# Side-chain changes in a minibinder against a uracil-DNA glycosylase-like protein

The target is a uracil-DNA glycosylase-like domain-containing protein from Burkholderiales.

Target sequence: MPAFYHRHCKDCPYNSGAHLPKEDRQIRNAPLSMEDNGAAVLLIFQAPGVEEWRQGRPVISRKPHSAGSRMAAAFKLAGQCRKHYNITNTVQCFPGKRAQQGNAQPRDNAPSAKARCHCSNWLLEDIQSFNFERIVVFGAAARKTIVGLGLHNDARFCFVRHPTAGISIECLAEAIRLR

Starting binder sequence: DDDDESDEDERRRFRKMEKSALEHLATKIAELRRRLAEGGGPDAERDRERLARVEAMYASTLARLNQ

Computed backbone of the complex, before any changes:
Amino acid sequence: MPAFYHRHCKDCPYNSGAHLPKEDRQIRNAPLSMEDNGAAVLLIFQAPGVEEWRQGRPVISRKPHSAGSRMAAAFKLAGQCRKHYNITNTVQCFPGKRAQQGNAQPRDNAPSAKARCHCSNWLLEDIQSFNFERIVVFGAAARKTIVGLGLHNDARFCFVRHPTAGISIECLAEAIRLR
Amino acid sequence: DDDDESDEDERRRFRKMEKSALEHLATKIAELRRRLAEGGGPDAERDRERLARVEAMYASTLARLNQ
């Protein structure tokens, strides 16, 4: 069964896709677990977008200016590839899209505070799954989750702006650079 | 309350959920201890290391809850 039928998912607002329109519920019926490459560095993002939801992989969108495309550039600039990292999200389900505003493309919703709280049990499992040397946290919603869990004073945690929040590729690359 | 930006409200929300986090961690601890008691198998060293990490996380979460 998908993880969101677990007792910890029972009261989560994203359980069974109840928050999504029908077409988005039909794309995928399982949460996105951590992409586990056996790496010593963990990257934590906020939530899957629609492309991540469709493909079942975190941070994979190739749309221009997306978090996925910007991280791909950052990996390349850092001299690394995504296989050098474990990659997860603070929530494992797609939060949905914002309502269309004018001619602008609708943007993915940030994960709700309730979803972050309920899904944090799975985030804790990811964090303890390996002896990570460094954990890089991207974006305000992810930072708030780590602060809420009381983990923000652990020296392994580094906090970085979300890849789409006006941060340069150079800064992203420096945040993830291995030795 | 989903879009509230107050860090104080966020911390209060998560403190209410810390009992759930302790339950989740306790379940994982019991699972790892059971596996190791059954001889551990080929992953025994990894499981012992994971158990130590989960126990440490449990202890720190419990300490925060008791403040």

All structures and binding effects described here are computed predictions, and none has been measured.

## Trial 1: D1F and M17E

The binder's N-terminal D1 becomes aromatic, and M17 in helix 1 becomes acidic. Their original contacts are unknown, because the starting design cannot be placed reliably on the target.

The result is a predicted loss, and both changes are dropped. The variant's placement is also uncertain, so contacts offer no explanation.

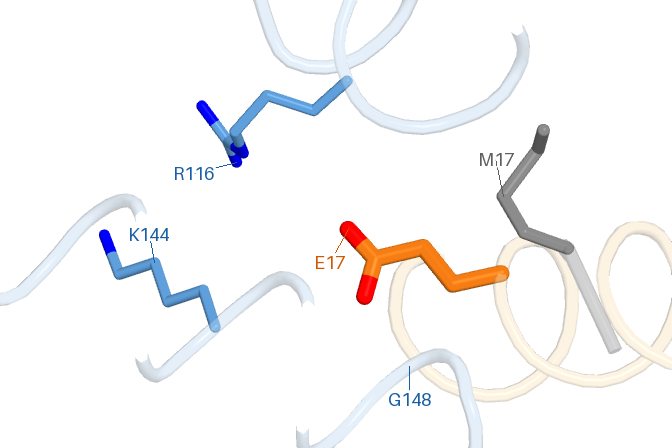
M17E near target R116, K144 and G148, with the old binder laid onto the new pose; in close-ups the old side chain is gray, the new one orange and target residues blue. Only one of the repeated predictions is pictured each time, with dashes for its possible hydrogen bonds; the text goes by what most predictions agree on, which may be fewer bonds.

## Trial 2: R50H

Histidine replaces R50 in helix 2 of the starting design, where the arginine has no assignable partner.

A large predicted gain makes this the best design so far. The binder now takes a defined pose, with H50 against target S129. A compact, mostly neutral ring may suit the end of this target helix better than a long cation.

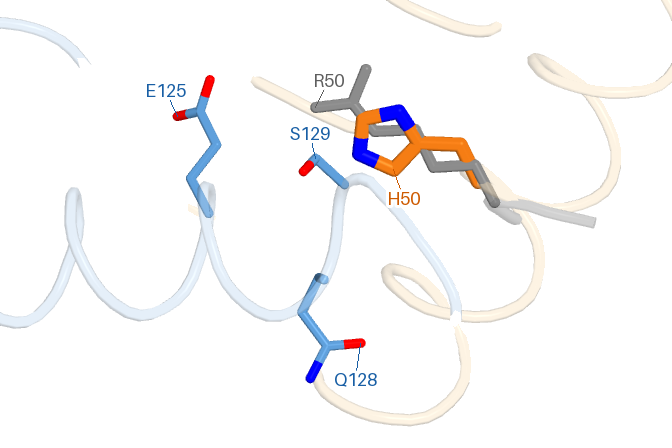
R50H beside target E125, Q128 and S129.

## Trial 3: F14D and H24F

Both changes fall in helix 1. Binder F14 rests on target C117, S120, T145, G148 and L149. Binder H24 contacts target H8, N121 and W122 and hydrogen-bonds to E125.

The pair brings a large predicted loss and is discarded. In a shifted pose, D14 only grazes target G148, while F24 lies against L124, E125 and Q128. A carboxylate is probably a poor substitute for a ring on a largely nonpolar patch, though this trial alone cannot separate the changes.

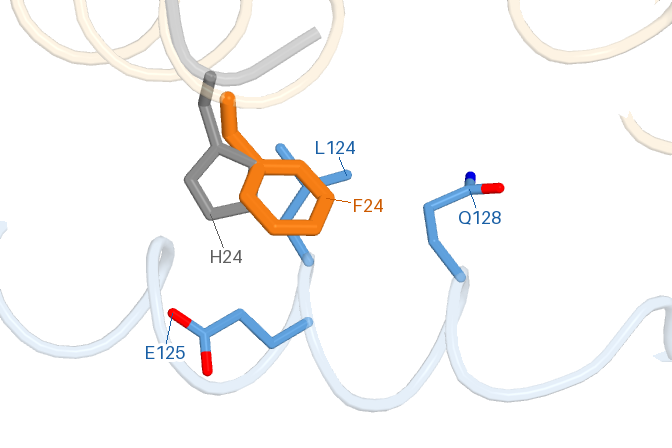
H24F with target L124, E125 and Q128, the old binder laid onto the new pose.

## Trial 4: M57R

Binder M57, in helix 2, lies against target L124 and Q128. Arginine keeps a long side chain there and adds a positive charge.

The predicted loss is large, so methionine stays. The variant no longer has a dependable pose. A likely reason is the cost of stripping water from a charged group next to a target leucine.

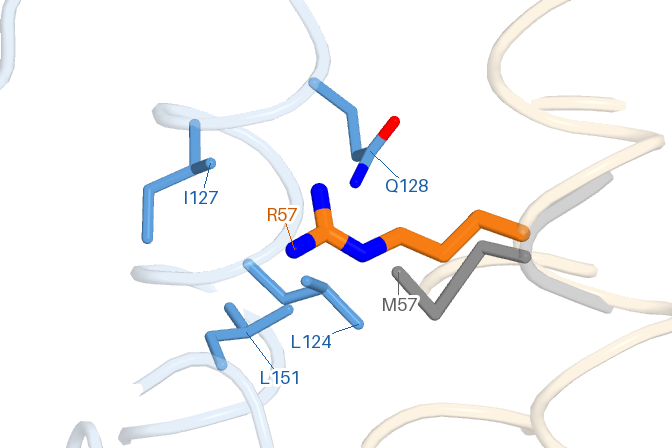
M57R laid onto the earlier design's pose, near target L124, I127, Q128 and L151.

## Trial 5: D2E and S20M

D2, in the binder's N-terminal loop, has no consistent partner, while S20 in helix 1 hydrogen-bonds to target N121. Both side chains are lengthened.

Neither change is kept, as together they give a large predicted loss. E2 brushes target R116 and K144, and M20 contacts H118 in place of the serine's bond. Binder H24 gains a hydrogen bond to the target's N121 backbone. These contacts do not clearly explain so large an effect.

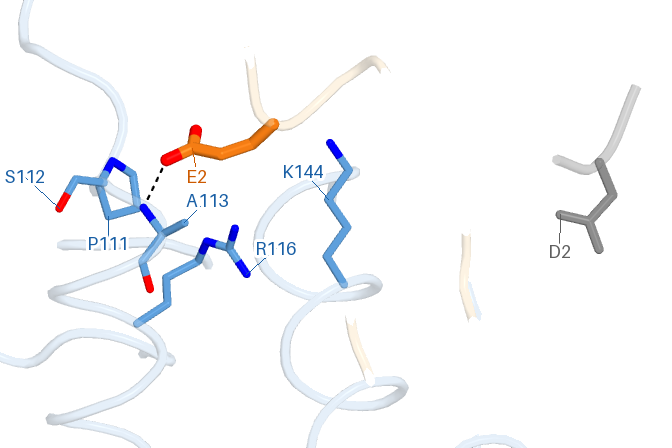
D2E near target P111, S112, A113, R116 and K144, the old binder laid onto the new pose.

## Trial 6: E10N and V54A

Binder E10, in helix 1, forms a salt bridge with target R116 and touches K144. V54, in helix 2, just reaches target Q128. Both are shortened, and position 10 loses its charge.

A large predicted loss rules out the pair. N10 hydrogen-bonds to the target's K144 backbone, A54 has no lasting contact, and the pose shifts, costing binder S20 and H24 their contacts with target N121. The missing charge or the smaller side chains may unsettle the fit.

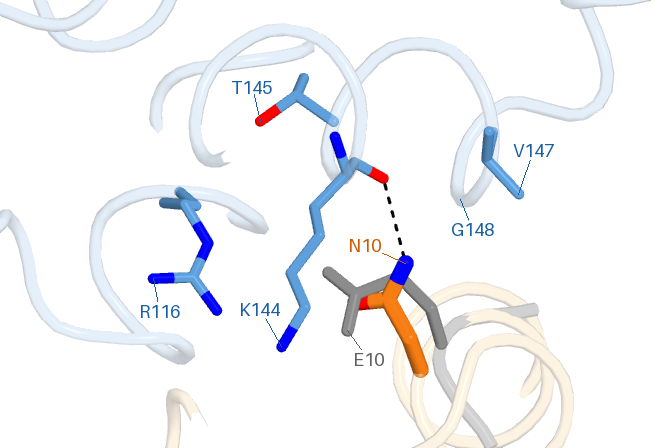
E10N among target R116, K144, T145, V147 and G148.

## Trial 7: H24F

Phenylalanine replaces binder H24, this time alone. The histidine touches target H8, N121 and W122 and hydrogen-bonds to E125.

Predicted binding is essentially unchanged, and H24 stays. F24 lies on target L124, E125 and Q128, and binder L25 also reaches L124, so new nonpolar contact may offset the lost hydrogen bond in this design. By comparison, F14D looks like the main cause of the loss in trial 3.

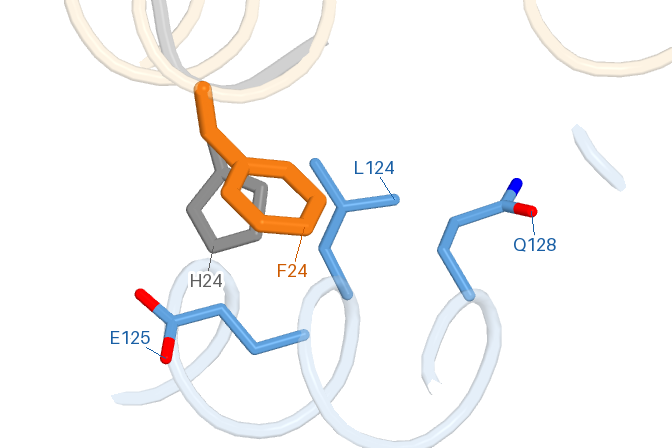
H24F beside target L124, E125 and Q128, with the old binder superposed on the new pose.

## Trial 8: T27F

Binder T27, in helix 1, hydrogen-bonds to target R7 and H8. The change exchanges its small polar side chain for an aromatic one.

This gives a predicted loss, and threonine is retained. F27 leans on target H6, and binder E31 comes close to the likewise negative target E125. Lost hydrogen bonding and repulsion may outweigh a new salt bridge between binder R46 and target D36.

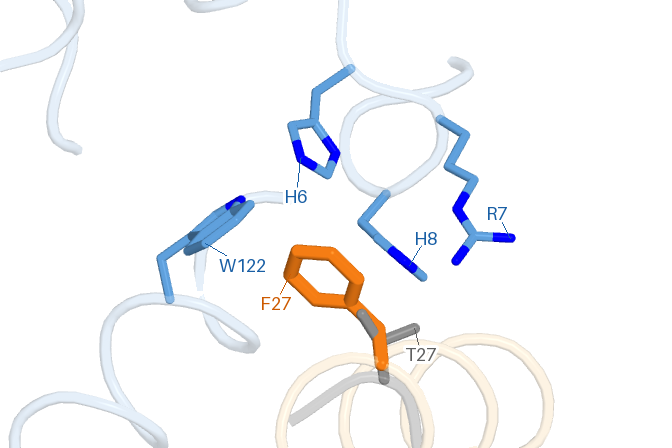
T27F with target H6, R7, H8 and W122.

## Trial 9: E18R and R64A

The charge of binder E18 in helix 1 is reversed, and R64 in helix 2 is trimmed to alanine. Neither original residue keeps regular contact with the target.

The outcome is a predicted gain, and both changes join R50H in the best design so far. R18 hydrogen-bonds to the backbone of target V147 and G148, and A64 sits against G150. The pose shifts, with binder E10 moving its salt bridge from target R116 to K144. Arginine plausibly suits the free carbonyls at the end of a target helix, while alanine may allow a close approach. Neither change can be credited alone.

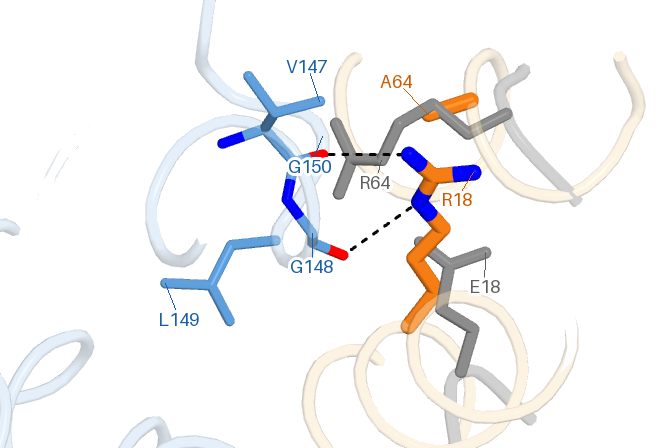
E18R and R64A with target V147, G148, L149 and G150, the old binder laid onto the new pose.

## Trial 10: D2E and H24F

In the current pose, binder D2 touches target A113, hydrogen-bonds to its backbone and forms a salt bridge with R116. Binder H24 hydrogen-bonds to target H8 and E125 and contacts N121 and L124.

Replacing both produces a large predicted loss, and the variant is set aside. E2 contacts target S112 instead, and F24 again meets L124, E125 and Q128. Each position gives up polar interactions, so either could be responsible.

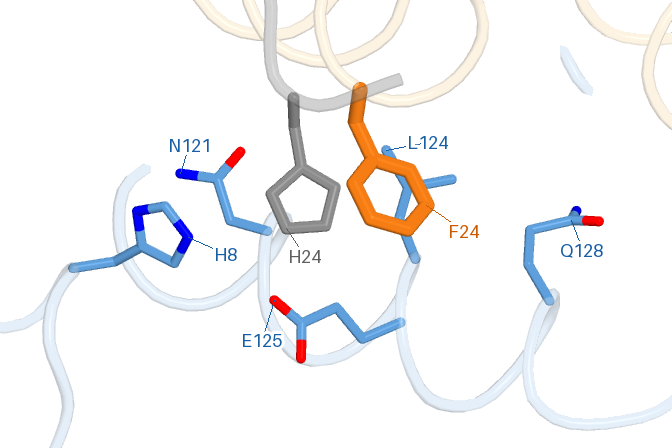
H24F among target H8, N121, L124, E125 and Q128.

## Trial 11: R53T and T61Y

Both changes are in helix 2. Binder R53 hydrogen-bonds to the backbone of target Q128 and F130 and lies along F130 and N131. Binder T61 hydrogen-bonds to the target's L149 backbone.

The variant is rejected with a large predicted loss. T53 bonds to target N131, Y61 presses against L124, L149 and L151, and the pose shifts. The bulky tyrosine may displace the binder, although shortening residue 53 could also contribute.

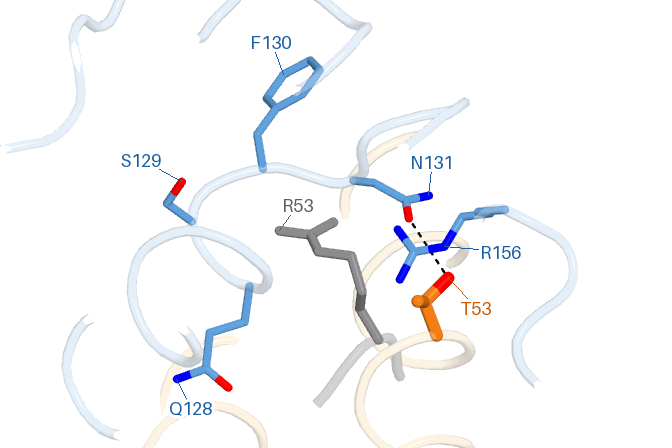
R53T near target Q128, S129, F130, N131 and R156.

## Trial 12: F14Y and S20L

Binder F14, now resting on target V147 and G148, gains a hydroxyl. S20, hydrogen-bonded to target N121, becomes leucine.

There is no clear predicted gain or loss, and the changes are not adopted. Y14 keeps the same partners, suggesting that the ring is what matters there. L20 only skims target C117, H118 and N121, so the serine's hydrogen bond appears dispensable in this setting.

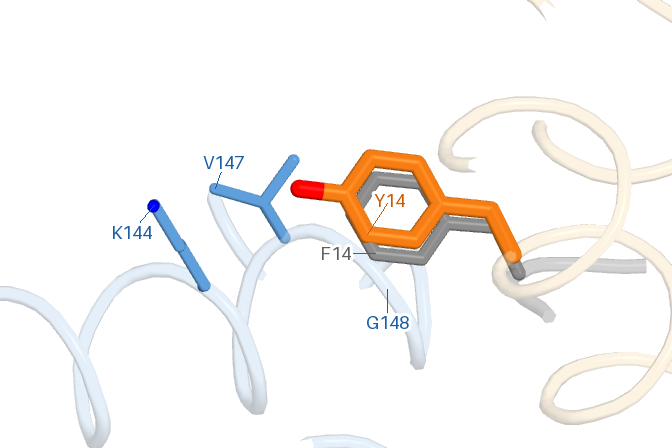
F14Y beside target K144, V147 and G148.

## Trial 13: K16P and M17V

These neighbors sit in binder helix 1. K16 touches target C117, and M17 stretches across target C117, T145, G148 and L149.

A large predicted loss follows, and both original residues stay. The binder adopts a different pose in which neither P16 nor V17 holds a contact. Proline lacks the amide hydrogen needed within a helix, and branched valine has less reach than methionine, so both helix shape and packing probably suffer.

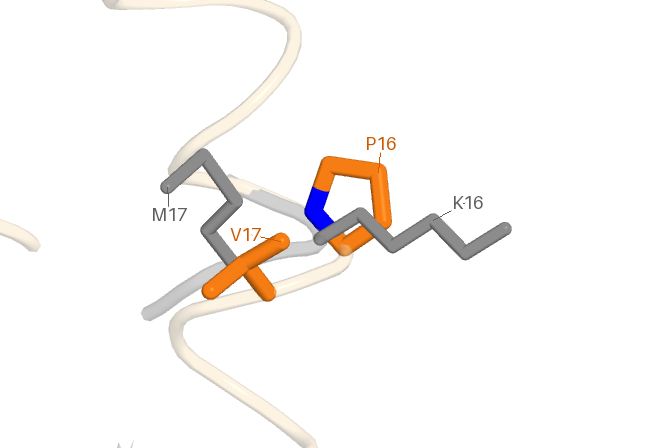
K16P and M17V, with the old binder laid onto the new pose and no target residue near enough to draw.

## Trial 14: H24F

This single change is now made in the design carrying R18 and A64. Here binder H24 hydrogen-bonds to target H8 and E125 and touches N121 and L124.

This time the predicted loss is large, and histidine remains. F24 finds target L124, E125 and Q128 as before, but the pose shifts: binder F14 leaves target V147, and binder M17 leaves target G148. Histidine's polar bonds may matter more in this pose than in that of trial 7, so tolerance in one design need not transfer to another. H24F alone could also account for trial 10.

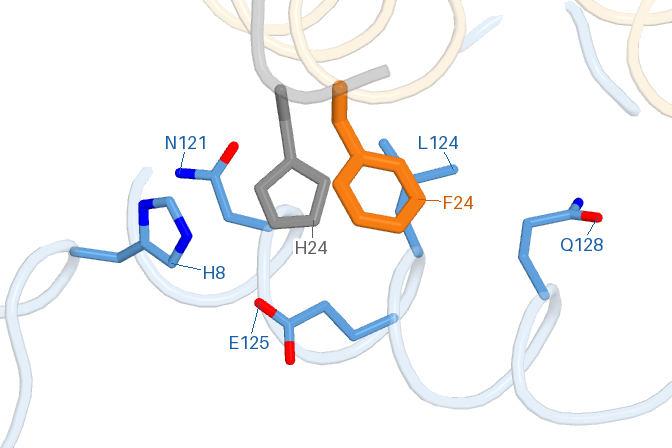
H24F with target H8, N121, L124, E125 and Q128.

## Trial 15: R18E and M57K

Binder R18, bonded to the backbone of target V147 and G148, returns to glutamate. M57, nestled among target L124, I127, Q128 and L151, becomes lysine.

The two are dropped after a large predicted loss, with no reliable pose left to inspect. Glutamate cannot donate arginine's hydrogen bonds, but an earlier design held a pose with E18. Because M57R alone also abolished the pose, a charge in this hydrophobic pocket is the stronger suspect.

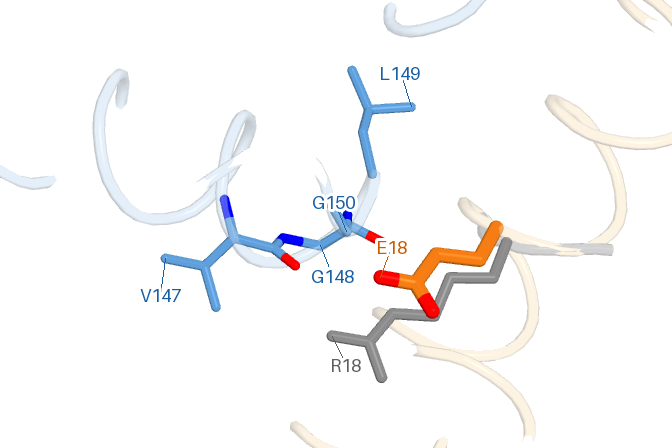
R18E laid onto the earlier design's pose, near target V147, G148, L149 and G150.

## Trial 16: K28Q and R53F

Two positive binder residues become neutral. K28, in helix 1, makes glancing contact with target E125 and Q128. R53 bonds to the backbone of target Q128 and F130 and touches F130 and N131.

Predicted binding stays about level, so the best design so far stands. Q28 rests on target Q128, and F53 on N131 and R156. This packing may compensate for hydrogen bonds lost at binder positions 24, 50 and 53.

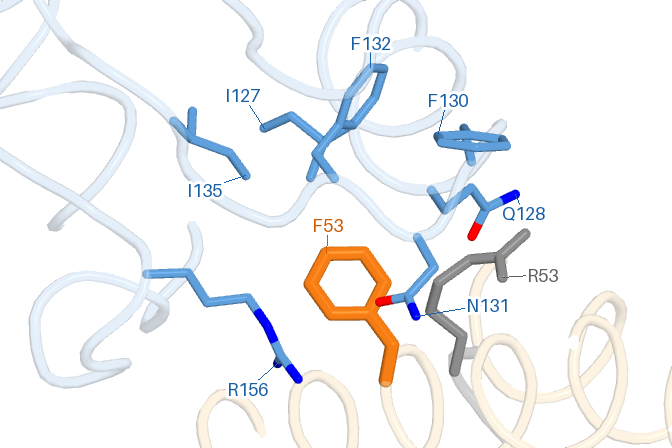
R53F among target Q128, F130, N131, F132 and R156.

## Trial 17: E5I and S60L

Binder E5, in the N-terminal loop, lightly brushes target A113, and S60 in helix 2 just reaches target G150 and L151. Both become hydrophobic.

The prediction hardly moves, and neither change is carried forward. I5 finds no regular partner, while L60 contacts target L151 and D154. Any benefit may be cancelled elsewhere, as binder S20 and H50 lose hydrogen bonds to target N121 and the Q128 backbone, respectively.

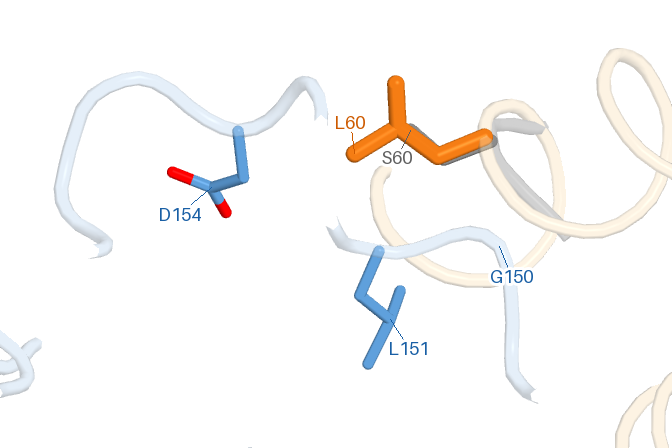
S60L beside target G150, L151 and D154.

## Trial 18: D1W and R53Q

Tryptophan replaces binder D1, which has only marginal contact with target A110. Glutamine replaces R53, which bonds to the backbone of target Q128 and F130 and lies along F130 and N131.

The pair yields a predicted gain and is kept. W1 rests on target A140 and A141. Q53 touches target N131 and R156 and hydrogen-bonds to R156 and the F132 backbone, while binder H50 gains contact with target F130 and N131. The indole may cover a small nonpolar patch, and a neutral amide probably suits target R156 better than another arginine does. Their separate contributions are unresolved.

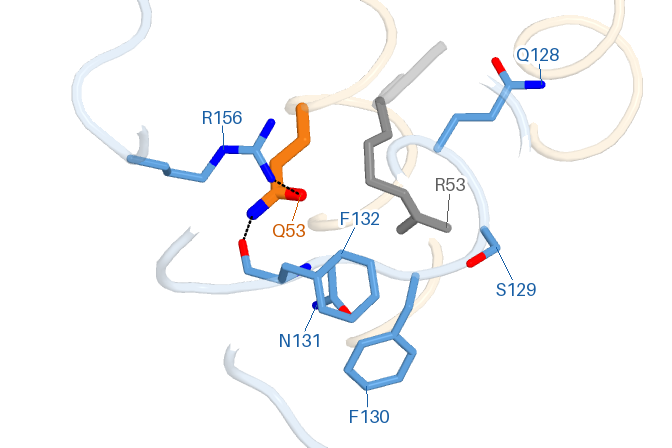
R53Q with target Q128, S129, F130, N131, F132 and R156.

## The resulting design: D1W, E18R, R50H, R53Q and R64A

The design from trial 18 is the best overall, with a confidently modelled interface and a large predicted gain over the start.

Final binder sequence: WDDDESDEDERRRFRKMRKSALEHLATKIAELRRRLAEGGGPDAERDREHLAQVEAMYASTLAALNQ

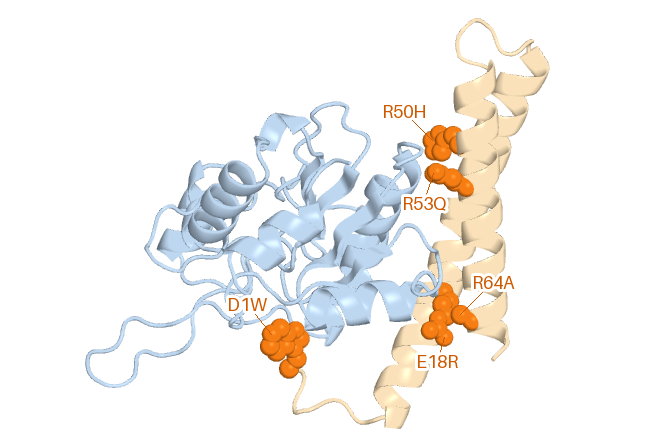
The whole final complex, with the target pale blue, the binder pale orange and side chains that differ from the start as orange spheres.

## What this target wants from a binder

The predictions favor a nonpolar center: an aromatic ring at binder position 14 over target V147 and G148, methionine at 17 across C117, T145 and G148, and methionine at 57 against I127, Q128 and L151.

Around that center, they favor polar side chains that often bond to the target's backbone. Binder H50, the clearest single gain, bonds to the backbone of target Q128, R18 to that of V147 and G148, and T61 to that of L149. Binder H24 engages target H8 and N121, Q53 engages F132 and R156, and acidic E10 pairs with K144. Tryptophan at binder position 1 and alanine at 64 are also favored, although, like R18 and Q53, they were introduced only in pairs.

The predictions argue against positive charge at binder position 57, an acid at 14, and phenylalanine at 27 or, once R18 and A64 are present, at 24. Less directly, paired changes warn against proline within helix 1, a short or acidic residue at 17, and a bulky ring at 61.